Designing a minibinder against an anti-sigma factor antagonist

The target was an anti-sigma factor antagonist from Acidobacteriota, possibly a single domain of a longer protein. Its site was a mostly helical surface mixing hydrophobic side chains with serines, threonines and basic residues.

Target sequence: MASWGKSAMPLYIVEKMLDDLVLLDLRGRLILGRETADLRGRLGRLLDSGHLRIILKLEGVSYIDSSGLSTLVACYTSARKRGGDLKLTHLTTRVRDLMQITRLSTVFETYNTVEEAQKSFQASS

Starting binder, 87 residues: PSELIKILIKKLAEYVEALKKKEGNKEEFEEFIKEVKEEVKEDDDDDDDDILLVEVVVDAILAAFNAPDDERDEIIKIIIKIIKQQQ

Folding the sequences together gives this model.
């Protein structure tokens, strides 16, 4: 079938284990609906399994709406409440601007690379 | 920001205070936002940045309504932080 529509590929999450960290590489649109539900569900299961140190790589996020931003807040608080942390990497210019506009730039720890985020977990625990 | 945006931020702060005291009603909040969204939709040149901030605060309050009690308090702290930066 060649006419499946864009709704079939809204957000793709690639999960990788990096030592005692989990990297979630987000690709596509992080918007209200299945997209935010998928991220929140994936994160919830990781936290429930004891994976408390999470890195979100945002380089592949082409669009994010207010629900996507609020979902990042909810994911962050869930990780923090369980004694873990959630850090962001590879913010595009657009995502960085939206974080500033919504006053969320001071809420999250952001890093240019996954390696920098990994090192931050070693230093701050 | 427009007078509408200022009124919305003030009202949203009131809902955050009510939620903090466990007095908030999610259905009332959703009806409030639905009515306001219709009003904002008719306003052609609203500042997209101010609308986005309002939308993020709205969605964070909804997330707080749905969160377990111990996570709710942390979401509320973040909402208060971003609202106060607007003052």
């Amino acid at each position: 079938m060649a006419s499946w529509g864009k709704s079939a590929m809204p957000l793709y999450i690639v999960e990788k284990m990096l030592d005692d960290l989990v990297l979630l590489d987000l690709r596509g649109r992080l918007i209200l609906g299945r997209e935010t539900a998928d991220l929140r569900g994936r994160l919830g299961r990781l936290l429930d399994s004891g994976h408390l140190r999470i890195i979100l790589k945002l380089e592949g996020v082409s669009y994010i709406d207010s629900s996507g931003l609020s979902t990042l807040v909810a994911c962050y608080t869930s990780a923090r409440k369980r004694g873990g942390d959630l850090k962001l990497t590879h913010l595009t210019t657009r995502v960085r601007d939206l974080m500033q506009i919504t006053r969320l730039s001071t809420v999250f720890e952001t890093y240019n690379t996954v390696e920098e985020a990994q090192k931050s977990f070693q230093a701050s625990s | 920001p427009s007078e509408l945006i200022k009124i919305l931020i003030k009202k949203l702060a009131e809902y955050v205070e009510a939620l903090k005291k466990k007095e908030g009603n999610k259905e009332e909040f959703e009806e409030f936002i639905k009515e306001v969204k219709e009003e904002v939709k008719e306003d052609d040149d609203d500042d997209d940045d101010d609308i986005l901030l309002v939308e993020v605060v709205v969605d964070a309050i909804l997330a707080a309504f749905n969160a377990p009690d111990d996570e709710r308090d942390e979401i509320i702290k973040i909402i208060i932080k971003i609202i106060k930066q607007q003052q």

Helix 3 of the binder lay against target S66, S67, L69 and I101 through R103, while helix 4 ran across target V73, Y76, T77, S78 and K81, and also reached R103, T106 and V107. All structures and outcomes here were computed, and none was tested by experiment. Each candidate carried mutations in the binder and was compared with the reference, the best design so far.

1. V56->T, I78->W and Q85->E made predicted binding much weaker. Binder V56 had packed against target S66, L69 and T102, I78 against target V73, Y76 and V107, and Q85 against target R103. The candidate had no reliable pose, so the loss could not be assigned to one mutation.

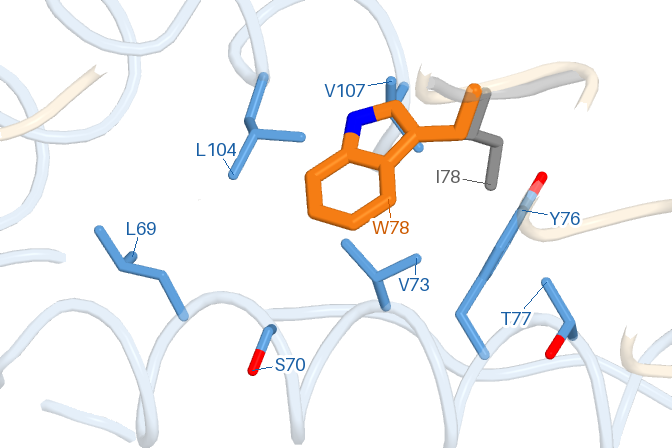
I78->W, overlaid on the earlier pose near target V73, Y76 and V107, with the old side chain gray, the new one orange and target residues blue. Each close-up shows one of several predicted models, with close polar atoms joined by dashes; the text counts only contacts that most of the models share.

2. With A60->Y, D70->N and E71->D, the binder underperformed badly in silico, and its placement became uncertain. Binder D70 and E71 had both touched target K81, and E71 had hydrogen bonded to target S78. Removing one charge and shortening the other side chain may have hurt, as may the bulky tyrosine near target S70.

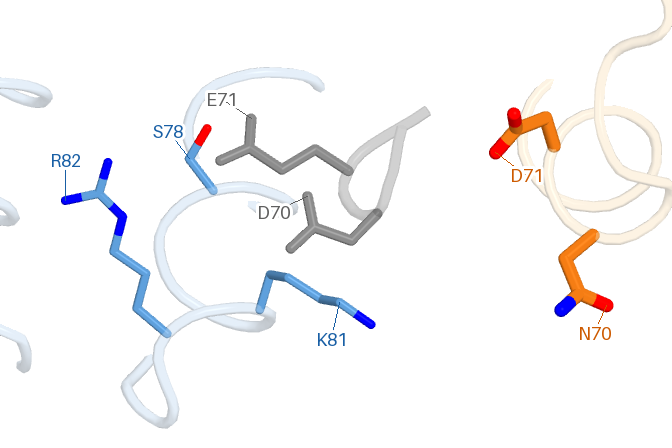
E71->D and D70->N, overlaid on the earlier pose near target S78, K81 and R82.

3. I78->W alone gave a far poorer predicted binder, with no dependable pose. The isoleucine had fitted among target V73, Y76 and V107, where an indole ring was probably too large. This mutation could have been enough to explain candidate 1.

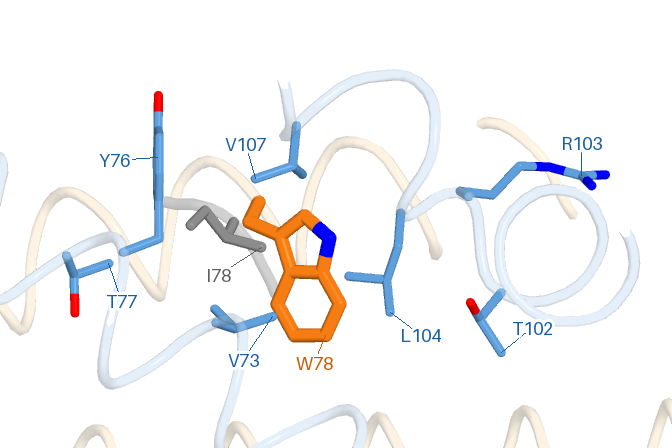
I78->W beside target V73, Y76 and V107.

4. D49->Y, E71->R and Q85->M were predicted to weaken binding greatly. The original residues had contacted target I101, S78 and K81, and R103, respectively. No convincing pose remained. Placing arginine beside target K81 could have caused repulsion, though it was not tested separately.

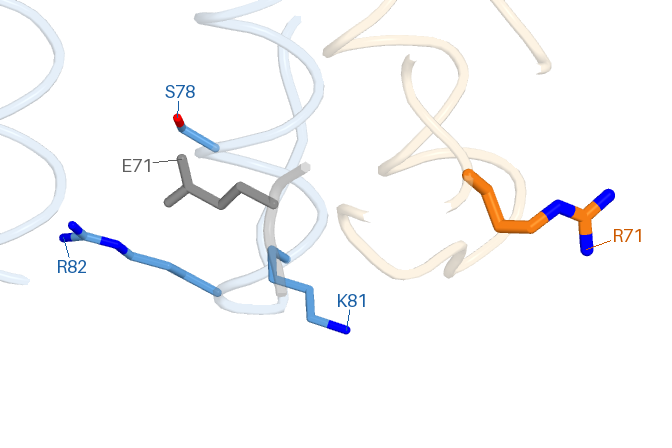
E71->R, overlaid on the earlier pose near target S78, K81 and R82.

5. V58->L outperformed the starting design in silico and became the reference. Neither side chain touched the target consistently, so the contacts did not explain the gain. Leucine may have improved the binder's own packing or steadied helix 3.

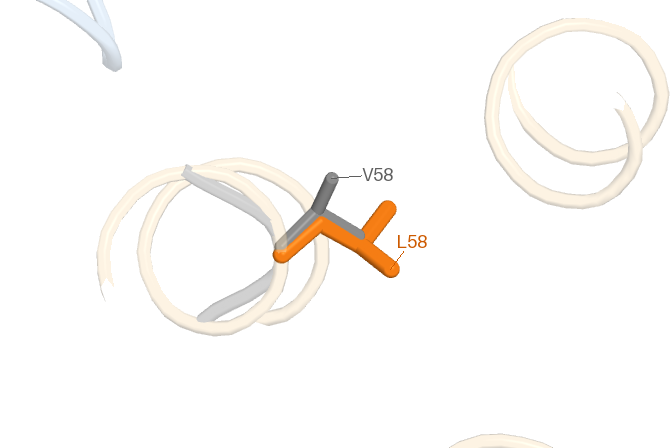
V58->L, with no target residue close enough to show.

6. Predicted binding was much weaker after L53->Y, V56->A and E74->K. Binder L53 had rested on target T102 and R103, and E74 on target T77, but the candidate could not be placed reliably. Alanine plausibly gave up the valine's packing on target L69, although the other mutations may also have contributed.

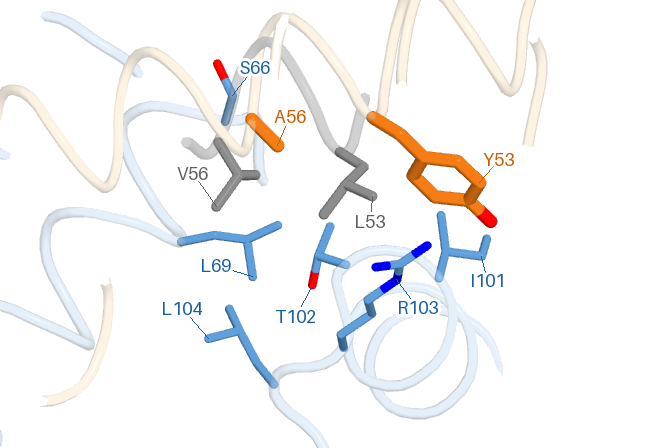
V56->A and L53->Y, overlaid on the earlier pose near target S66, L69, T102 and R103.

7. E74->S left predicted binding about the same and was not kept. Serine touched target T77 just as glutamate had, suggesting that this contact needed neither length nor negative charge.

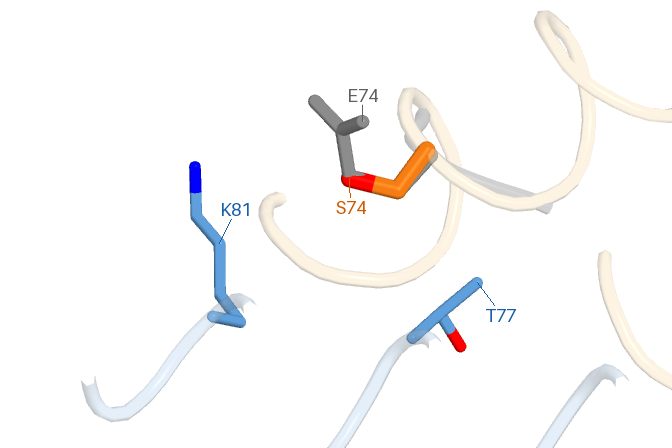
E74->S near target T77 and K81.

8. L52->F, I80->V and Q85->L performed on a par with the reference in silico and were set aside. Binder F52 added contacts with target D65, L69 and L98 but left I101, while binder V56 lost target L69. Binder L85 still packed on target R103, without the glutamine's hydrogen bonds, and position 80 stayed out of steady contact. Gains and losses may have cancelled.

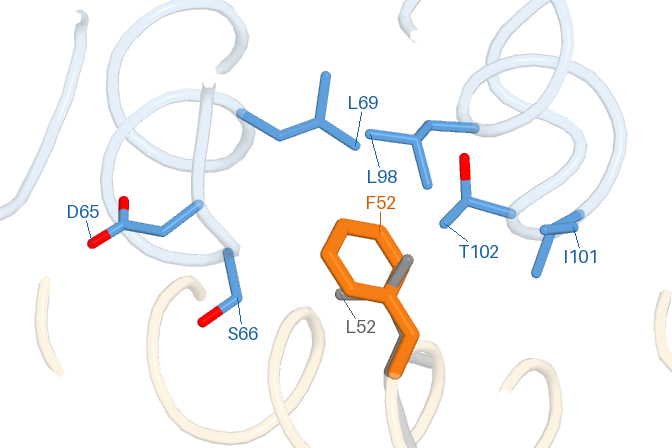
L52->F among target D65, S66, L69, L98 and T102.

9. E74->D was expected neither to help nor to hurt, so the reference stood. The shorter acid still packed on target T77, consistent with the tolerance seen for serine.

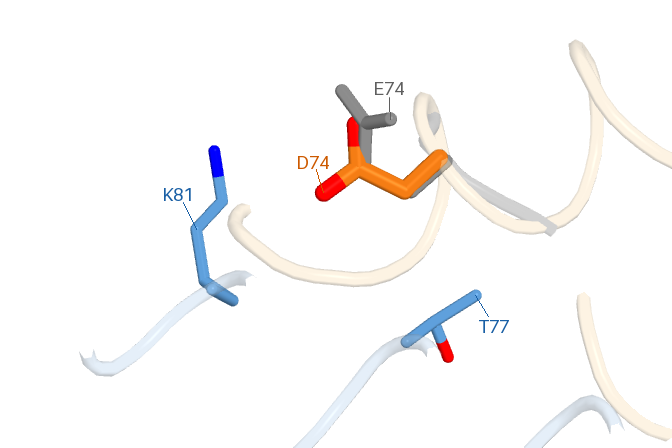
E74->D near target T77 and K81.

10. Combining L53->W, D59->R and E74->D produced a much poorer predicted binder that lacked a trustworthy pose. Binder D59 had hydrogen bonded to target S66 and the backbone of S67, an acceptor role that arginine suits poorly. Since E74->D was tolerated alone, suspicion fell on the arginine or on the tryptophan replacing leucine beside target T102 and R103.

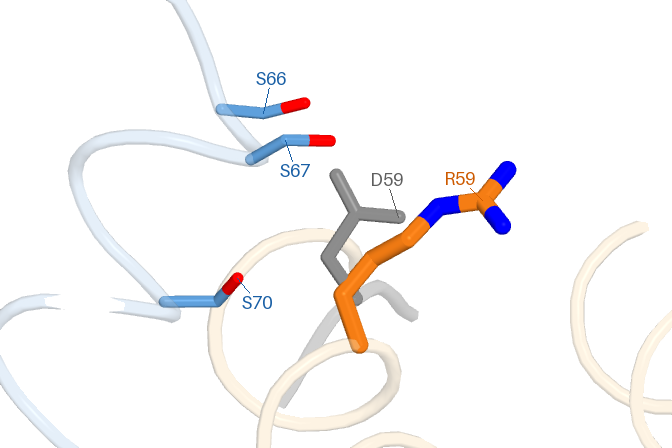
D59->R near target S66, S67 and S70.

11. D49->V, L52->Y and L53->I underperformed by a wide margin in silico. Binder V49 kept target I101, and Y52 reached target L69 and L98 and hydrogen bonded to the backbone of D65. Binder I53 touched target I101 instead of T102 and R103, and binder V56 lost target L69. Similar shifts had been tolerated in candidate 8, so the contacts did not clearly explain the drop.

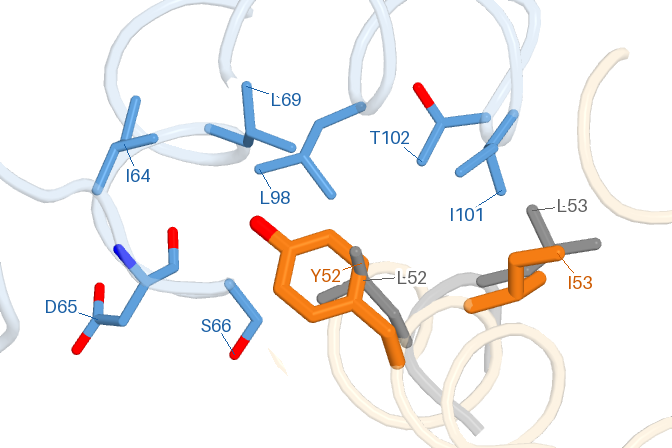
L52->Y and L53->I near target D65, L69, L98, I101 and T102.

12. E55->Y, D59->P and E71->L were expected to hurt considerably, and no credible pose emerged. Binder E55 had only grazed target S66, but proline and leucine could not reproduce the side-chain hydrogen bonds to target S66, S67 and S78. Proline may also have distorted helix 3.

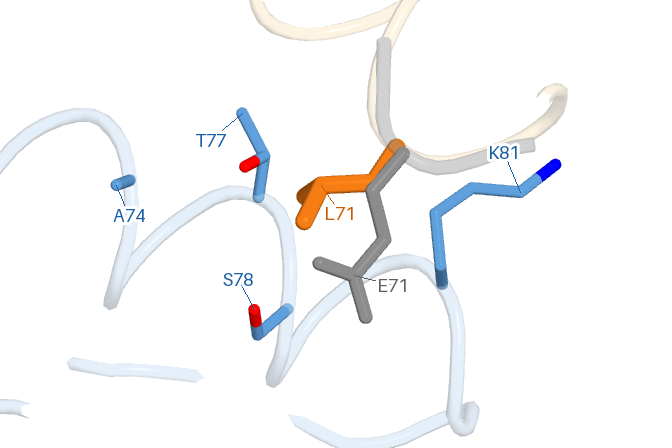
E71->L, overlaid on the earlier pose near target T77, S78 and K81.

13. A60->R by itself made predicted binding far weaker and left the pose unresolved. Alanine had only brushed target S70. A long, charged side chain probably could not be accommodated there, close to the hydrophobic target V73.

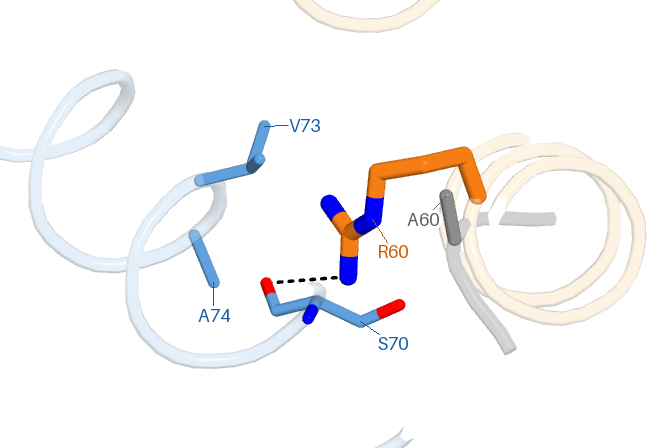
A60->R near target S70, V73 and A74.

14. L52->V, A60->T and Q87->V made little difference to predicted binding and were not retained. Binder V52 touched target L98 in place of S66, I101 and T102, T60 lightly met target S70 and V73, and V87 lost the glutamine's contact with target R103. Position 60 evidently had room for a small branched residue.

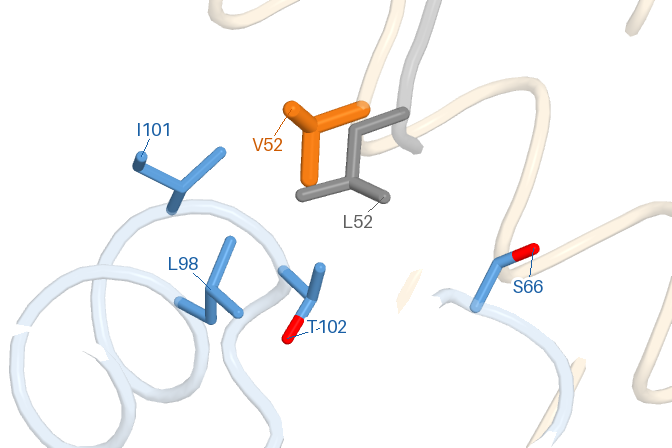
L52->V near target S66, L98, I101 and T102.

15. L53->S, A63->H and Q86->L were predicted to strengthen binding, and joined V58->L in the reference. Binder S53 traded packing on target T102 and R103 for a hydrogen bond to the backbone of target I101. Positions 63 and 86 had lacked steady contacts in the previous reference. Now binder H63 hydrogen bonded to target S70 and packed on S70 and A74, while binder L86 lay against target R103. Any of these could have contributed.

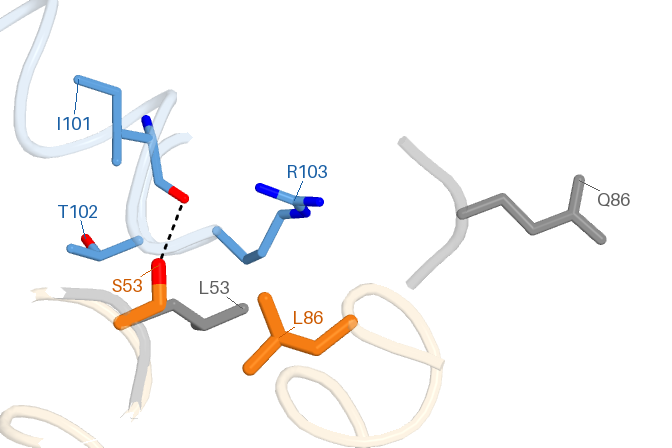
L53->S and Q86->L near target I101, T102 and R103.

16. D49->N, E74->Q and Q85->K yielded a markedly poorer predicted binder. They kept their packing on target I101, T77 and R103, respectively, and binder D70 gained a salt bridge to target K81. However, the backbone hydrogen bond from binder position 85 to target R103 disappeared, as did the packing of binder L86. Repulsion between the new lysine and that arginine was a plausible cause.

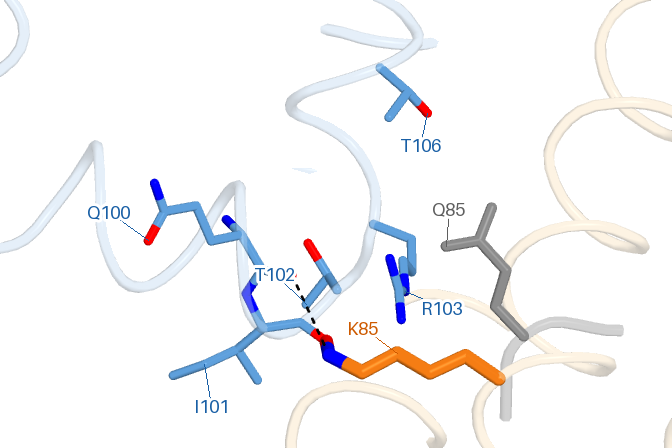
Q85->K near target R103 and T106.

17. Predicted binding was weaker with E55->H. Both side chains made only glancing contact with target S66, leaving the result unexplained by the interface.

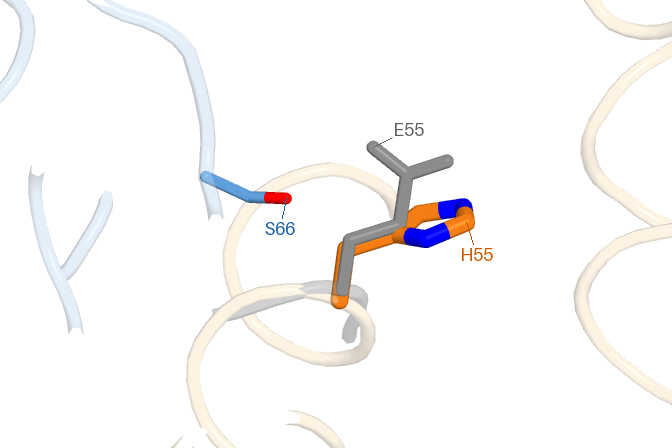
E55->H near target S66.

18. A60->I, I75->L and Q85->L together outperformed the reference in silico and were kept. Binder I60 packed on target S70 and V73, apparently filling space that alanine had left. Binder L75 retained target T77, and L85 retained both packing and a backbone hydrogen bond with target R103. Binder D70 gained a salt bridge to target K81, while binder I82 lost target L104. The isoleucine offered an attractive explanation, but was never isolated.

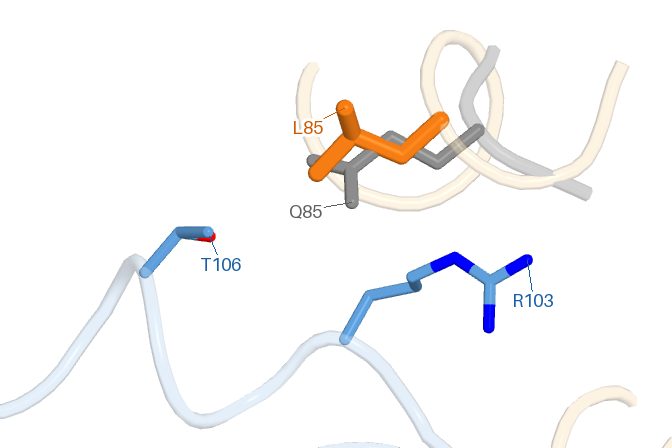
Q85->L near target R103 and T106.

Candidate 18 was the best overall, with a confidently modelled interface and much stronger predicted binding than the start. It carried L53->S, V58->L, A60->I, A63->H, I75->L, Q85->L and Q86->L.

Final binder: PSELIKILIKKLAEYVEALKKKEGNKEEFEEFIKEVKEEVKEDDDDDDDDILSVEVVLDIILHAFNAPDDERDELIKIIIKIIKLLQ

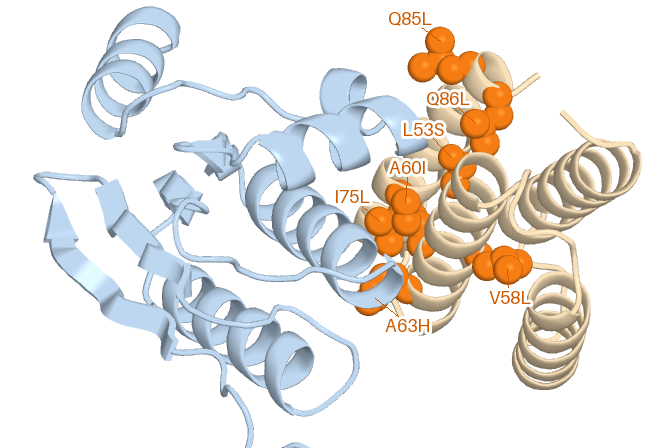
The final complex, with the target pale blue, the binder pale orange and side chains that differ from the start shown as orange spheres.

For this target, the predictions favored medium-sized aliphatic side chains at the center of the interface: binder V56 against target L69 and T102, I60 against target S70 and V73, and I78 against target V73, Y76 and V107. Leucine at binder position 58 helped without a steady target contact, and binder I82, L85 and L86 packed around target R103.

The favored design surrounded this packing with polar partners: binder S53 for the target I101 backbone, D59 for target S66 and S67, H63 for target S70, D70 and E71 for target K81 and S78, and binder K81 for the target T106 backbone. Much of that evidence came from grouped mutations. Binder positions 52 and 74 tolerated some variety without a predicted gain.

The predictions argued most directly against tryptophan at binder position 78, arginine at 60 and, less strongly, histidine at 55. More tentatively, they disfavored aromatic residues at 53, replacing V56 or the acids at 59 and 71, and adding positive charge beside target K81 or R103.